# Substitutions in a minibinder against a bacterial DNA binding domain

The binder covers a patch of helices and neighboring loops where positively charged arginines lie among tyrosine, tryptophan and histidine rings. This surface belongs to a bacterial methylated-DNA-[protein]-cysteine S-methyltransferase DNA binding domain-containing protein.

Target sequence: MRARGSTSSGTNSRWHRVYAAVRRIPRGRVATYGQVAELAGLAGMARQVGYALHALPEGSTVPWHRVVNARGFISMRRSAGGCDVEQRLRLEREGVTFNDAGRLSLEQFCWRPDGDHS

Starting binder, 73 residues: PPSMEEMFDALYEEFRRLVRKYGVPVDENDQAAMNEAFLELLHIIMAEVGEPSMKQFARMVKILERILRRLAQ

Binder helix 1 lies against target residues including R14, W15 and A55, while helix 2 reaches target Y33, H54 and the loop around N69 to R71. Both helices meet target R47 and Y51.

All structures and binding outcomes here are predictions, with no measurements behind them. Each candidate is compared with the current lead, initially the starting binder.

## E to I at position 36

Binder E36, on helix 2, rests against target N69 and A70 and hydrogen bonds to the A70 backbone. Isoleucine is predicted to be severely damaging, and the binder can no longer be placed reliably. A side chain that branches close to the backbone may fit poorly beside this loop.

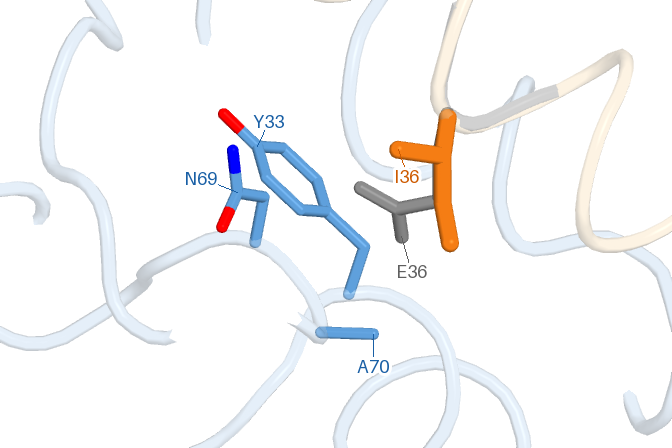
E to I at position 36, overlaid on the lead's pose, with the old side chain gray, the new one orange and target Y33, N69 and A70 blue. Dashes in these pictures mark polar contacts in a single prediction; the discussion ignores those that don't recur across predictions.

## D to V at position 9

On helix 1, D9 forms a salt bridge with target R47 and a hydrogen bond with target Y51. The valine candidate comes out far behind in the prediction, with no dependable binding arrangement. Valine can make neither polar interaction, which probably explains the loss.

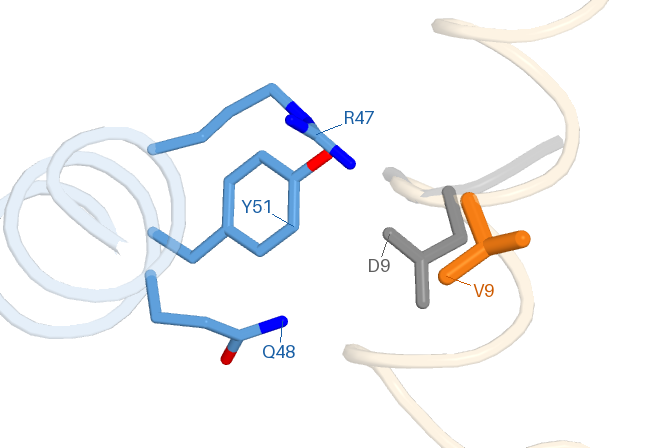
D to V at position 9, overlaid on the lead's pose beside target R47, Q48 and Y51.

## E to M at position 36

Methionine replaces the glutamate lying against target N69 and A70. It is predicted to be tolerated, and the lead stays the same. M36 contacts target Y33 and N69. Binder E5 gains contact with target Y51 and binder L39 with target H54, while binder M4 leaves target A55. The new packing may offset the missing hydrogen bond to A70.

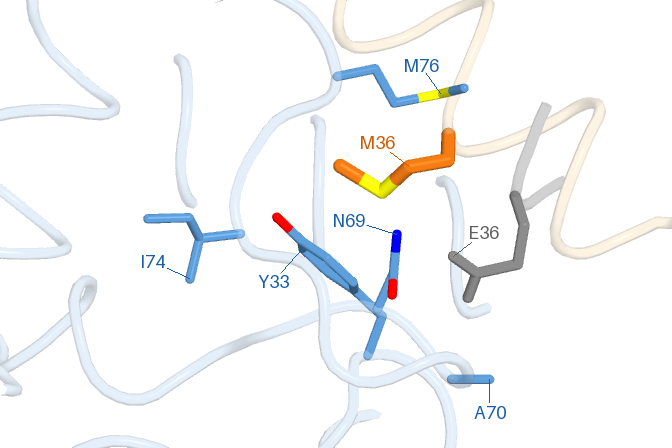
E to M at position 36, with target Y33, N69 and A70.

## H to N at position 43

Binder H43 sits on helix 2 against the target loop residues S75 and R77. With asparagine, the modelled interaction is about as strong as before, so the lead is retained. N43 hydrogen bonds to target H54 and S75, plausibly making up for the lost R77 contact.

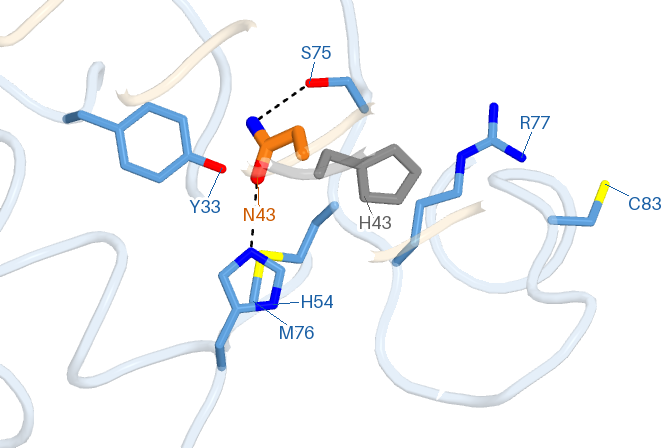
H to N at position 43, near target H54, S75 and R77.

## Q to R at position 31

Q31, on binder helix 2, only grazes target R47. Arginine makes little difference to the calculation and is not kept. It finds no lasting partner on the target, although binder E36 gains a salt bridge to target R71. Position 31 seems too peripheral to contribute much.

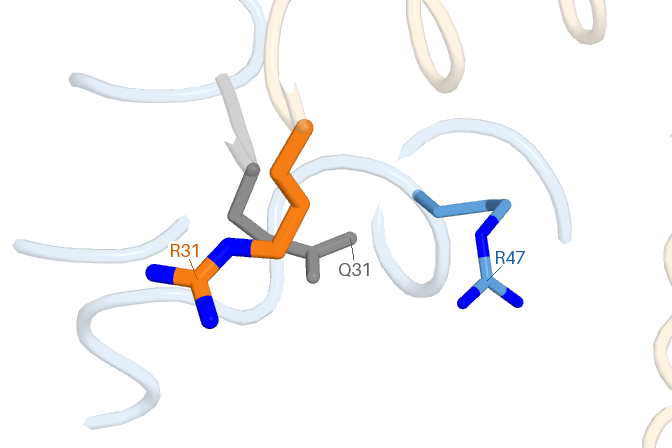
Q to R at position 31, with target R47.

## E to Y at position 36

An aromatic ring takes the place of the glutamate that touches target N69 and bonds to the A70 backbone. This substitution is expected to hurt. The candidate has no trustworthy docked structure, so crowding of the loop by the rigid ring is only a possible explanation.

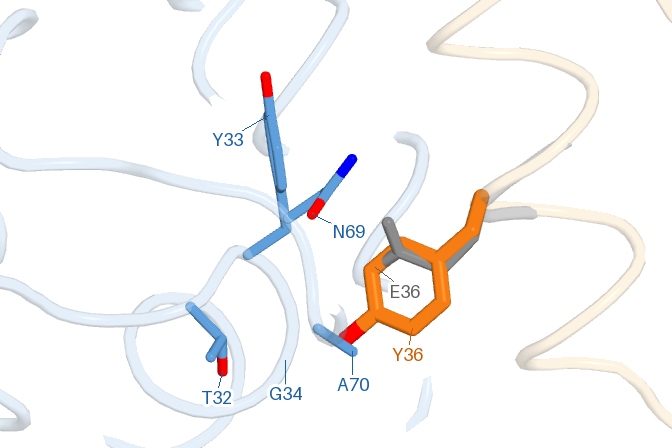
E to Y at position 36, overlaid on the lead's pose near target Y33, N69 and A70.

## K to E at position 62

Binder K62 lies on helix 3 and has no persistent contact with the target. Reversing its charge is predicted to be neutral, leaving the lead unchanged. E62 also stays clear of the target, consistent with the lack of effect.

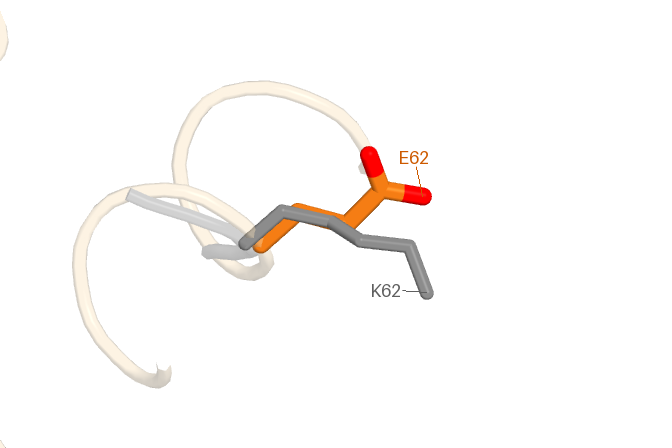
K to E at position 62, with no target residue close enough to draw.

## A to S at position 47

Binder A47, on helix 2, just brushes target R78. The serine candidate comes out level in the prediction and is set aside. S47 does not engage the target steadily. Elsewhere, binder E36 gains a salt bridge to target R71 while binder L42 loses target H54, changes that may roughly cancel.

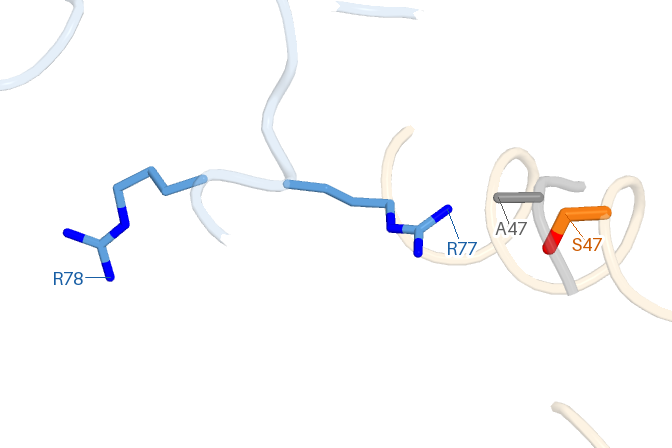
A to S at position 47, beside target R77 and R78.

## N to D at position 35

N35, on binder helix 2, lies against target R47 and hydrogen bonds to it. Aspartate is favored by the calculation, and this candidate becomes the current lead. D35 keeps the packing, forms a salt bridge with R47 and hydrogen bonds to its backbone, although binder E36 loses contact with target N69. The likely benefit is a negative charge next to the arginine with almost no change in shape.

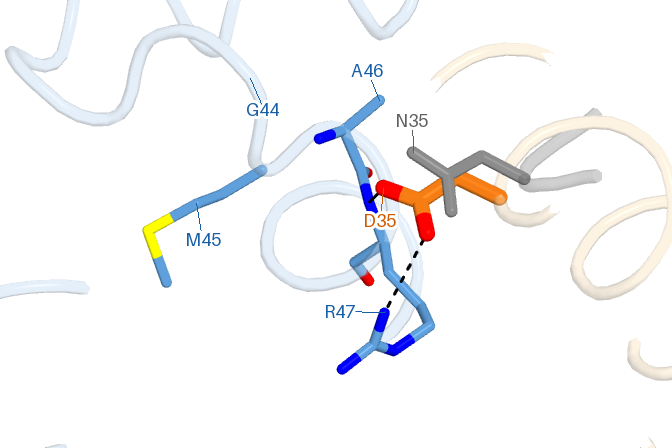
N to D at position 35, with target G44, M45, A46 and R47.

## F to M at position 8

In the lead, which now carries D35, F8 on helix 1 nestles against target Y51 and H54. The modelled interaction gets weaker with methionine. M8 still touches Y51 and makes a backbone hydrogen bond with it, but no longer reaches H54.

Binder M4 and L42 also lose their packing with target A55 and H54, respectively, while binder D35 and E36 pick up target A46 and N69. A flexible chain probably fills this aromatic site less well than a flat ring.

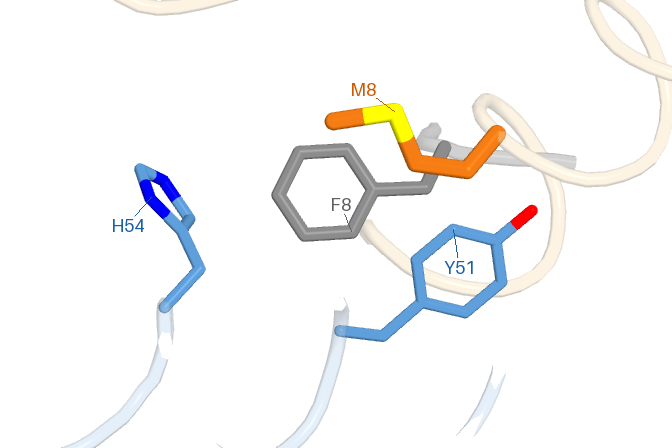
F to M at position 8, against target Y51 and H54.

## E to Y at position 36, alongside D35

In the current lead, binder E36 holds the target through a hydrogen bond to the A70 backbone. Tyrosine is disfavored by the calculation in this background too. Y36 lies against target A46 and A70 without that bond, and binder L42 separates from target Y51. Accommodating the ring may disturb packing farther along helix 2.

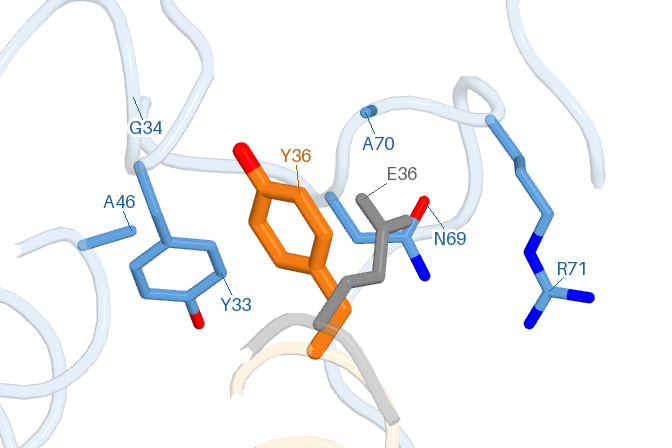
E to Y at position 36, near target A46, N69, A70 and R71.

## I to E at position 67

Binder I67, on helix 3, makes no sustained contact with the target. Glutamate comes out ahead in the prediction and joins D35 in the lead. E67 has no steady target partner either, and the only contact gained is packing between binder E36 and target A70. The contacts do not explain this result. A more negative binder might suit the arginine-rich surface, but the neutral outcome at position 62 argues against net charge alone.

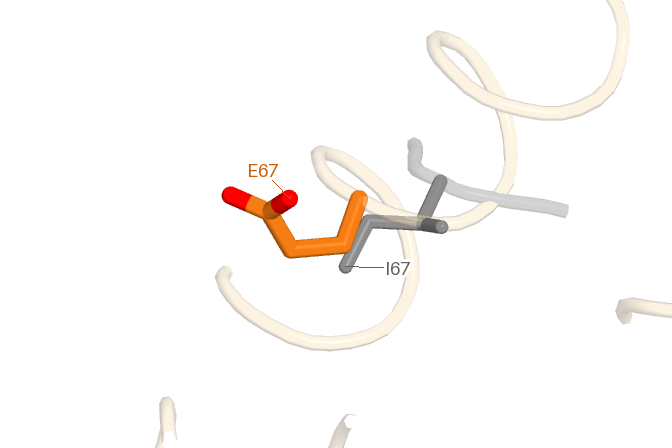
I to E at position 67, with no target residue within drawing range.

## E to R at position 40

On helix 2, binder E40 hydrogen bonds to target N69 and forms a salt bridge with target R71. Arginine makes the modelled interaction much weaker. R40 puts a positive charge close to R71, and the resulting repulsion probably unsettles its neighbors. Binder D35 loses its bond to the target R47 backbone, and binder E36 loses its hold on target A70.

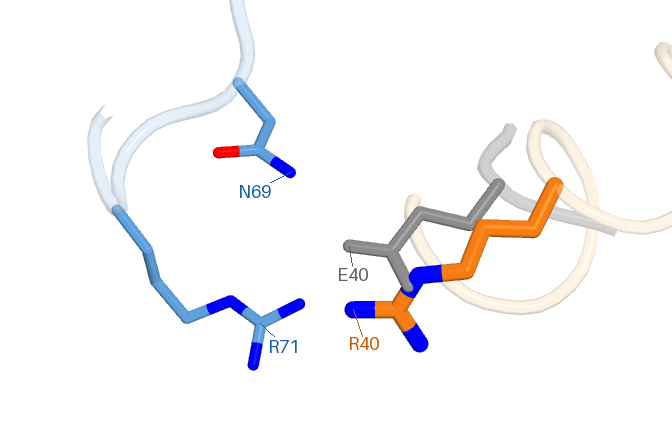
E to R at position 40, with target N69 and R71.

## E to V at position 5

Binder E5, early in helix 1, pairs with the charge of target R14, hydrogen bonds to target T11 and Q48, and leans on target W15. Valine is predicted to be damaging. V5 retains only the W15 contact, while binder F8 loses target H54 and binder E40 its bond to target N69. Nonpolar contact apparently cannot replace the polar network.

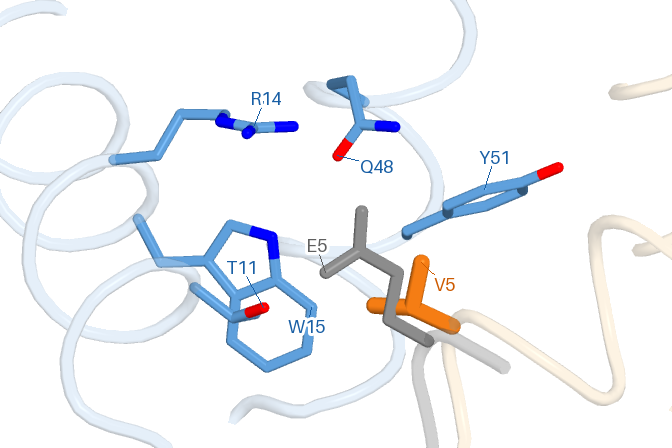
E to V at position 5, among target T11, R14, W15 and Q48.

## E to W at position 5

Tryptophan replaces the same glutamate, with its links to target T11, R14, W15 and Q48. The calculation strongly disfavors this candidate. W5 spreads across target R14, W15, Q48 and Y51, but the salt bridge and hydrogen bonds are gone. Together with valine, it suggests that this site values charge and hydrogen bonding above added bulk.

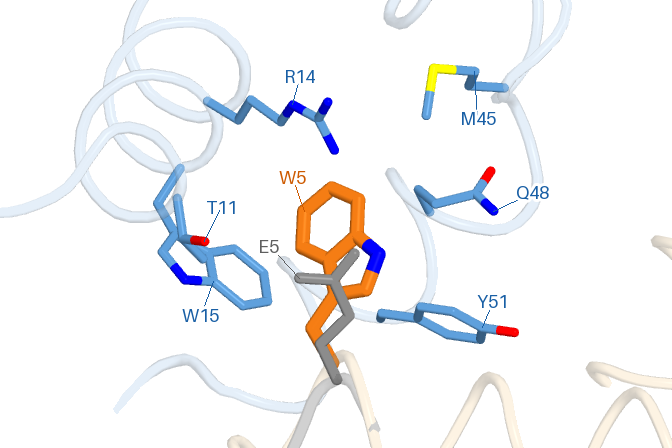
E to W at position 5, among target R14, W15, Q48 and Y51.

## M to L at position 4

Binder M4, near the start of helix 1, touches target A55. Leucine is expected to help, and it is carried forward with D35 and E67. L4 touches the same alanine, so the contacts offer no clear explanation. Leucine has fewer rotatable bonds and may give up less freedom when it settles there.

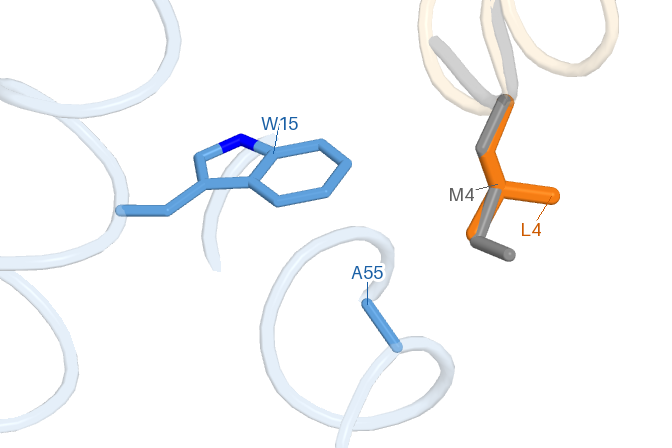
M to L at position 4, with target W15 and A55.

## F to S at position 8

The ring of binder F8 lies against target Y51 and H54 in the current lead. Serine falls far behind in the prediction, which yields no reliable placement of the binder. A small polar group presumably leaves the target's rings uncovered, giving up packing that methionine partly preserves.

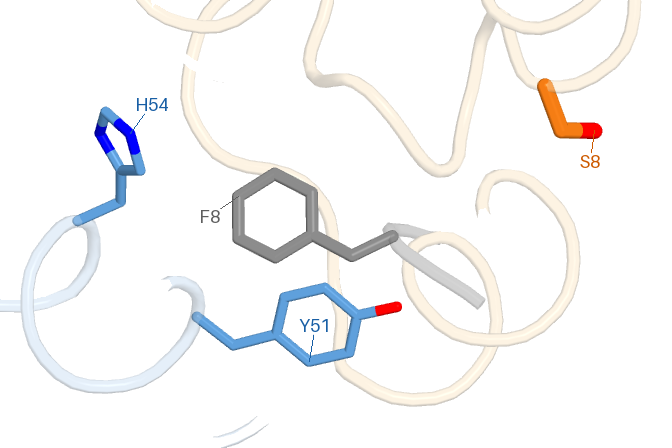
F to S at position 8, overlaid on the lead's pose beside target Y51 and H54.

## L to E at position 39

Binder L39, on helix 2, fits against target Y33, R47 and G50. With glutamate, the modelled interaction gets weaker. E39 still touches Y33 and hydrogen bonds to it and to target H54, but leaves R47 and G50. Among other changes, binder L4 moves from target A55 to W15, and binder D35 loses a bond to the target A46 backbone. The new hydrogen bonds probably do not repay the cost of lost packing and a partly buried charge.

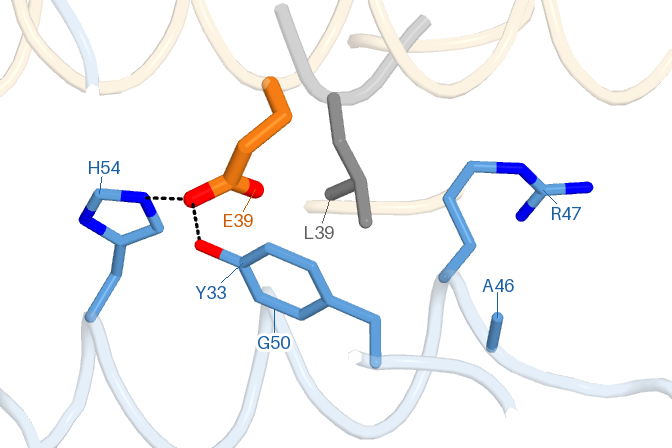
L to E at position 39, with target Y33, R47, G50 and H54.

## E to Q at position 36

Binder E36 now contacts target N69 and A70 and bonds to the A70 backbone. Glutamine, similar in shape but uncharged, is predicted to be highly damaging. The binder shifts, and Q36 only skims target N69 and R71. Binder L4 and D9 lose packing with target A55 and Y51, respectively, and binder D35 its bond to the target A46 backbone. Lost charge may contribute, but it cannot be the whole explanation, since uncharged methionine is tolerated in the starting binder.

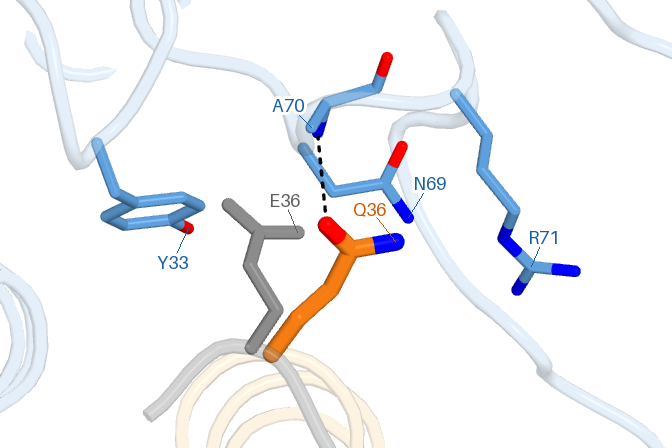
E to Q at position 36, near target Y33, N69, A70 and R71.

## M to L at position 4, N to D at position 35 and I to E at position 67

The best design combines these three substitutions. It comes out far ahead of the starting binder in the prediction, and its interface is modelled with confidence.

Final sequence: PPSLEEMFDALYEEFRRLVRKYGVPVDENDQAAMDEAFLELLHIIMAEVGEPSMKQFARMVKILERELRRLAQ

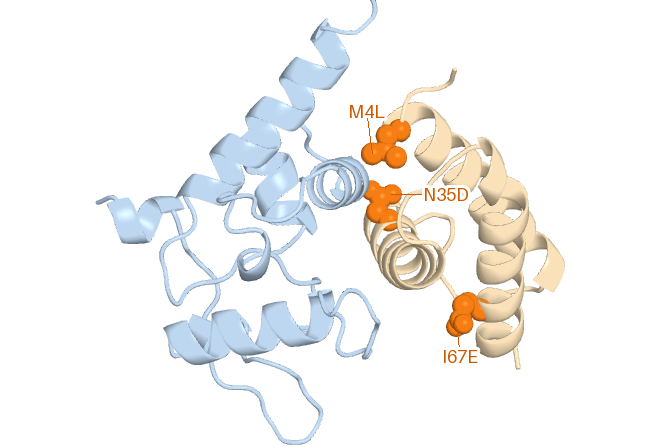
The whole final complex, with the target pale blue, the binder pale orange and the side chains that differ from the start as orange spheres.

## What this target wants from a binder

The predictions favor acidic side chains facing the target's arginines: binder E5 at R14, D9 and D35 at R47, and E40 at R71. They disfavor the nonpolar replacements tried at positions 5 and 9, and a positive charge at 40.

Between these polar anchors, they favor hydrophobic packing. Binder position 8 does best with an aromatic ring against target Y51 and H54, position 39 with leucine rather than an acid, and position 4 with leucine against target A55. Binder Y12, F38, L42 and M46 complete the cover over target R47, Y51 and H54, although no candidate tests them.

At binder position 36, the calculations support keeping glutamate. Methionine is tolerated in the starting background, while isoleucine, tyrosine and even the closely related glutamine are best avoided. Binder positions 31, 43, 47 and 62 each accept the one alternative tried. Away from the interface, glutamate is favored at position 67, for reasons the contacts leave open.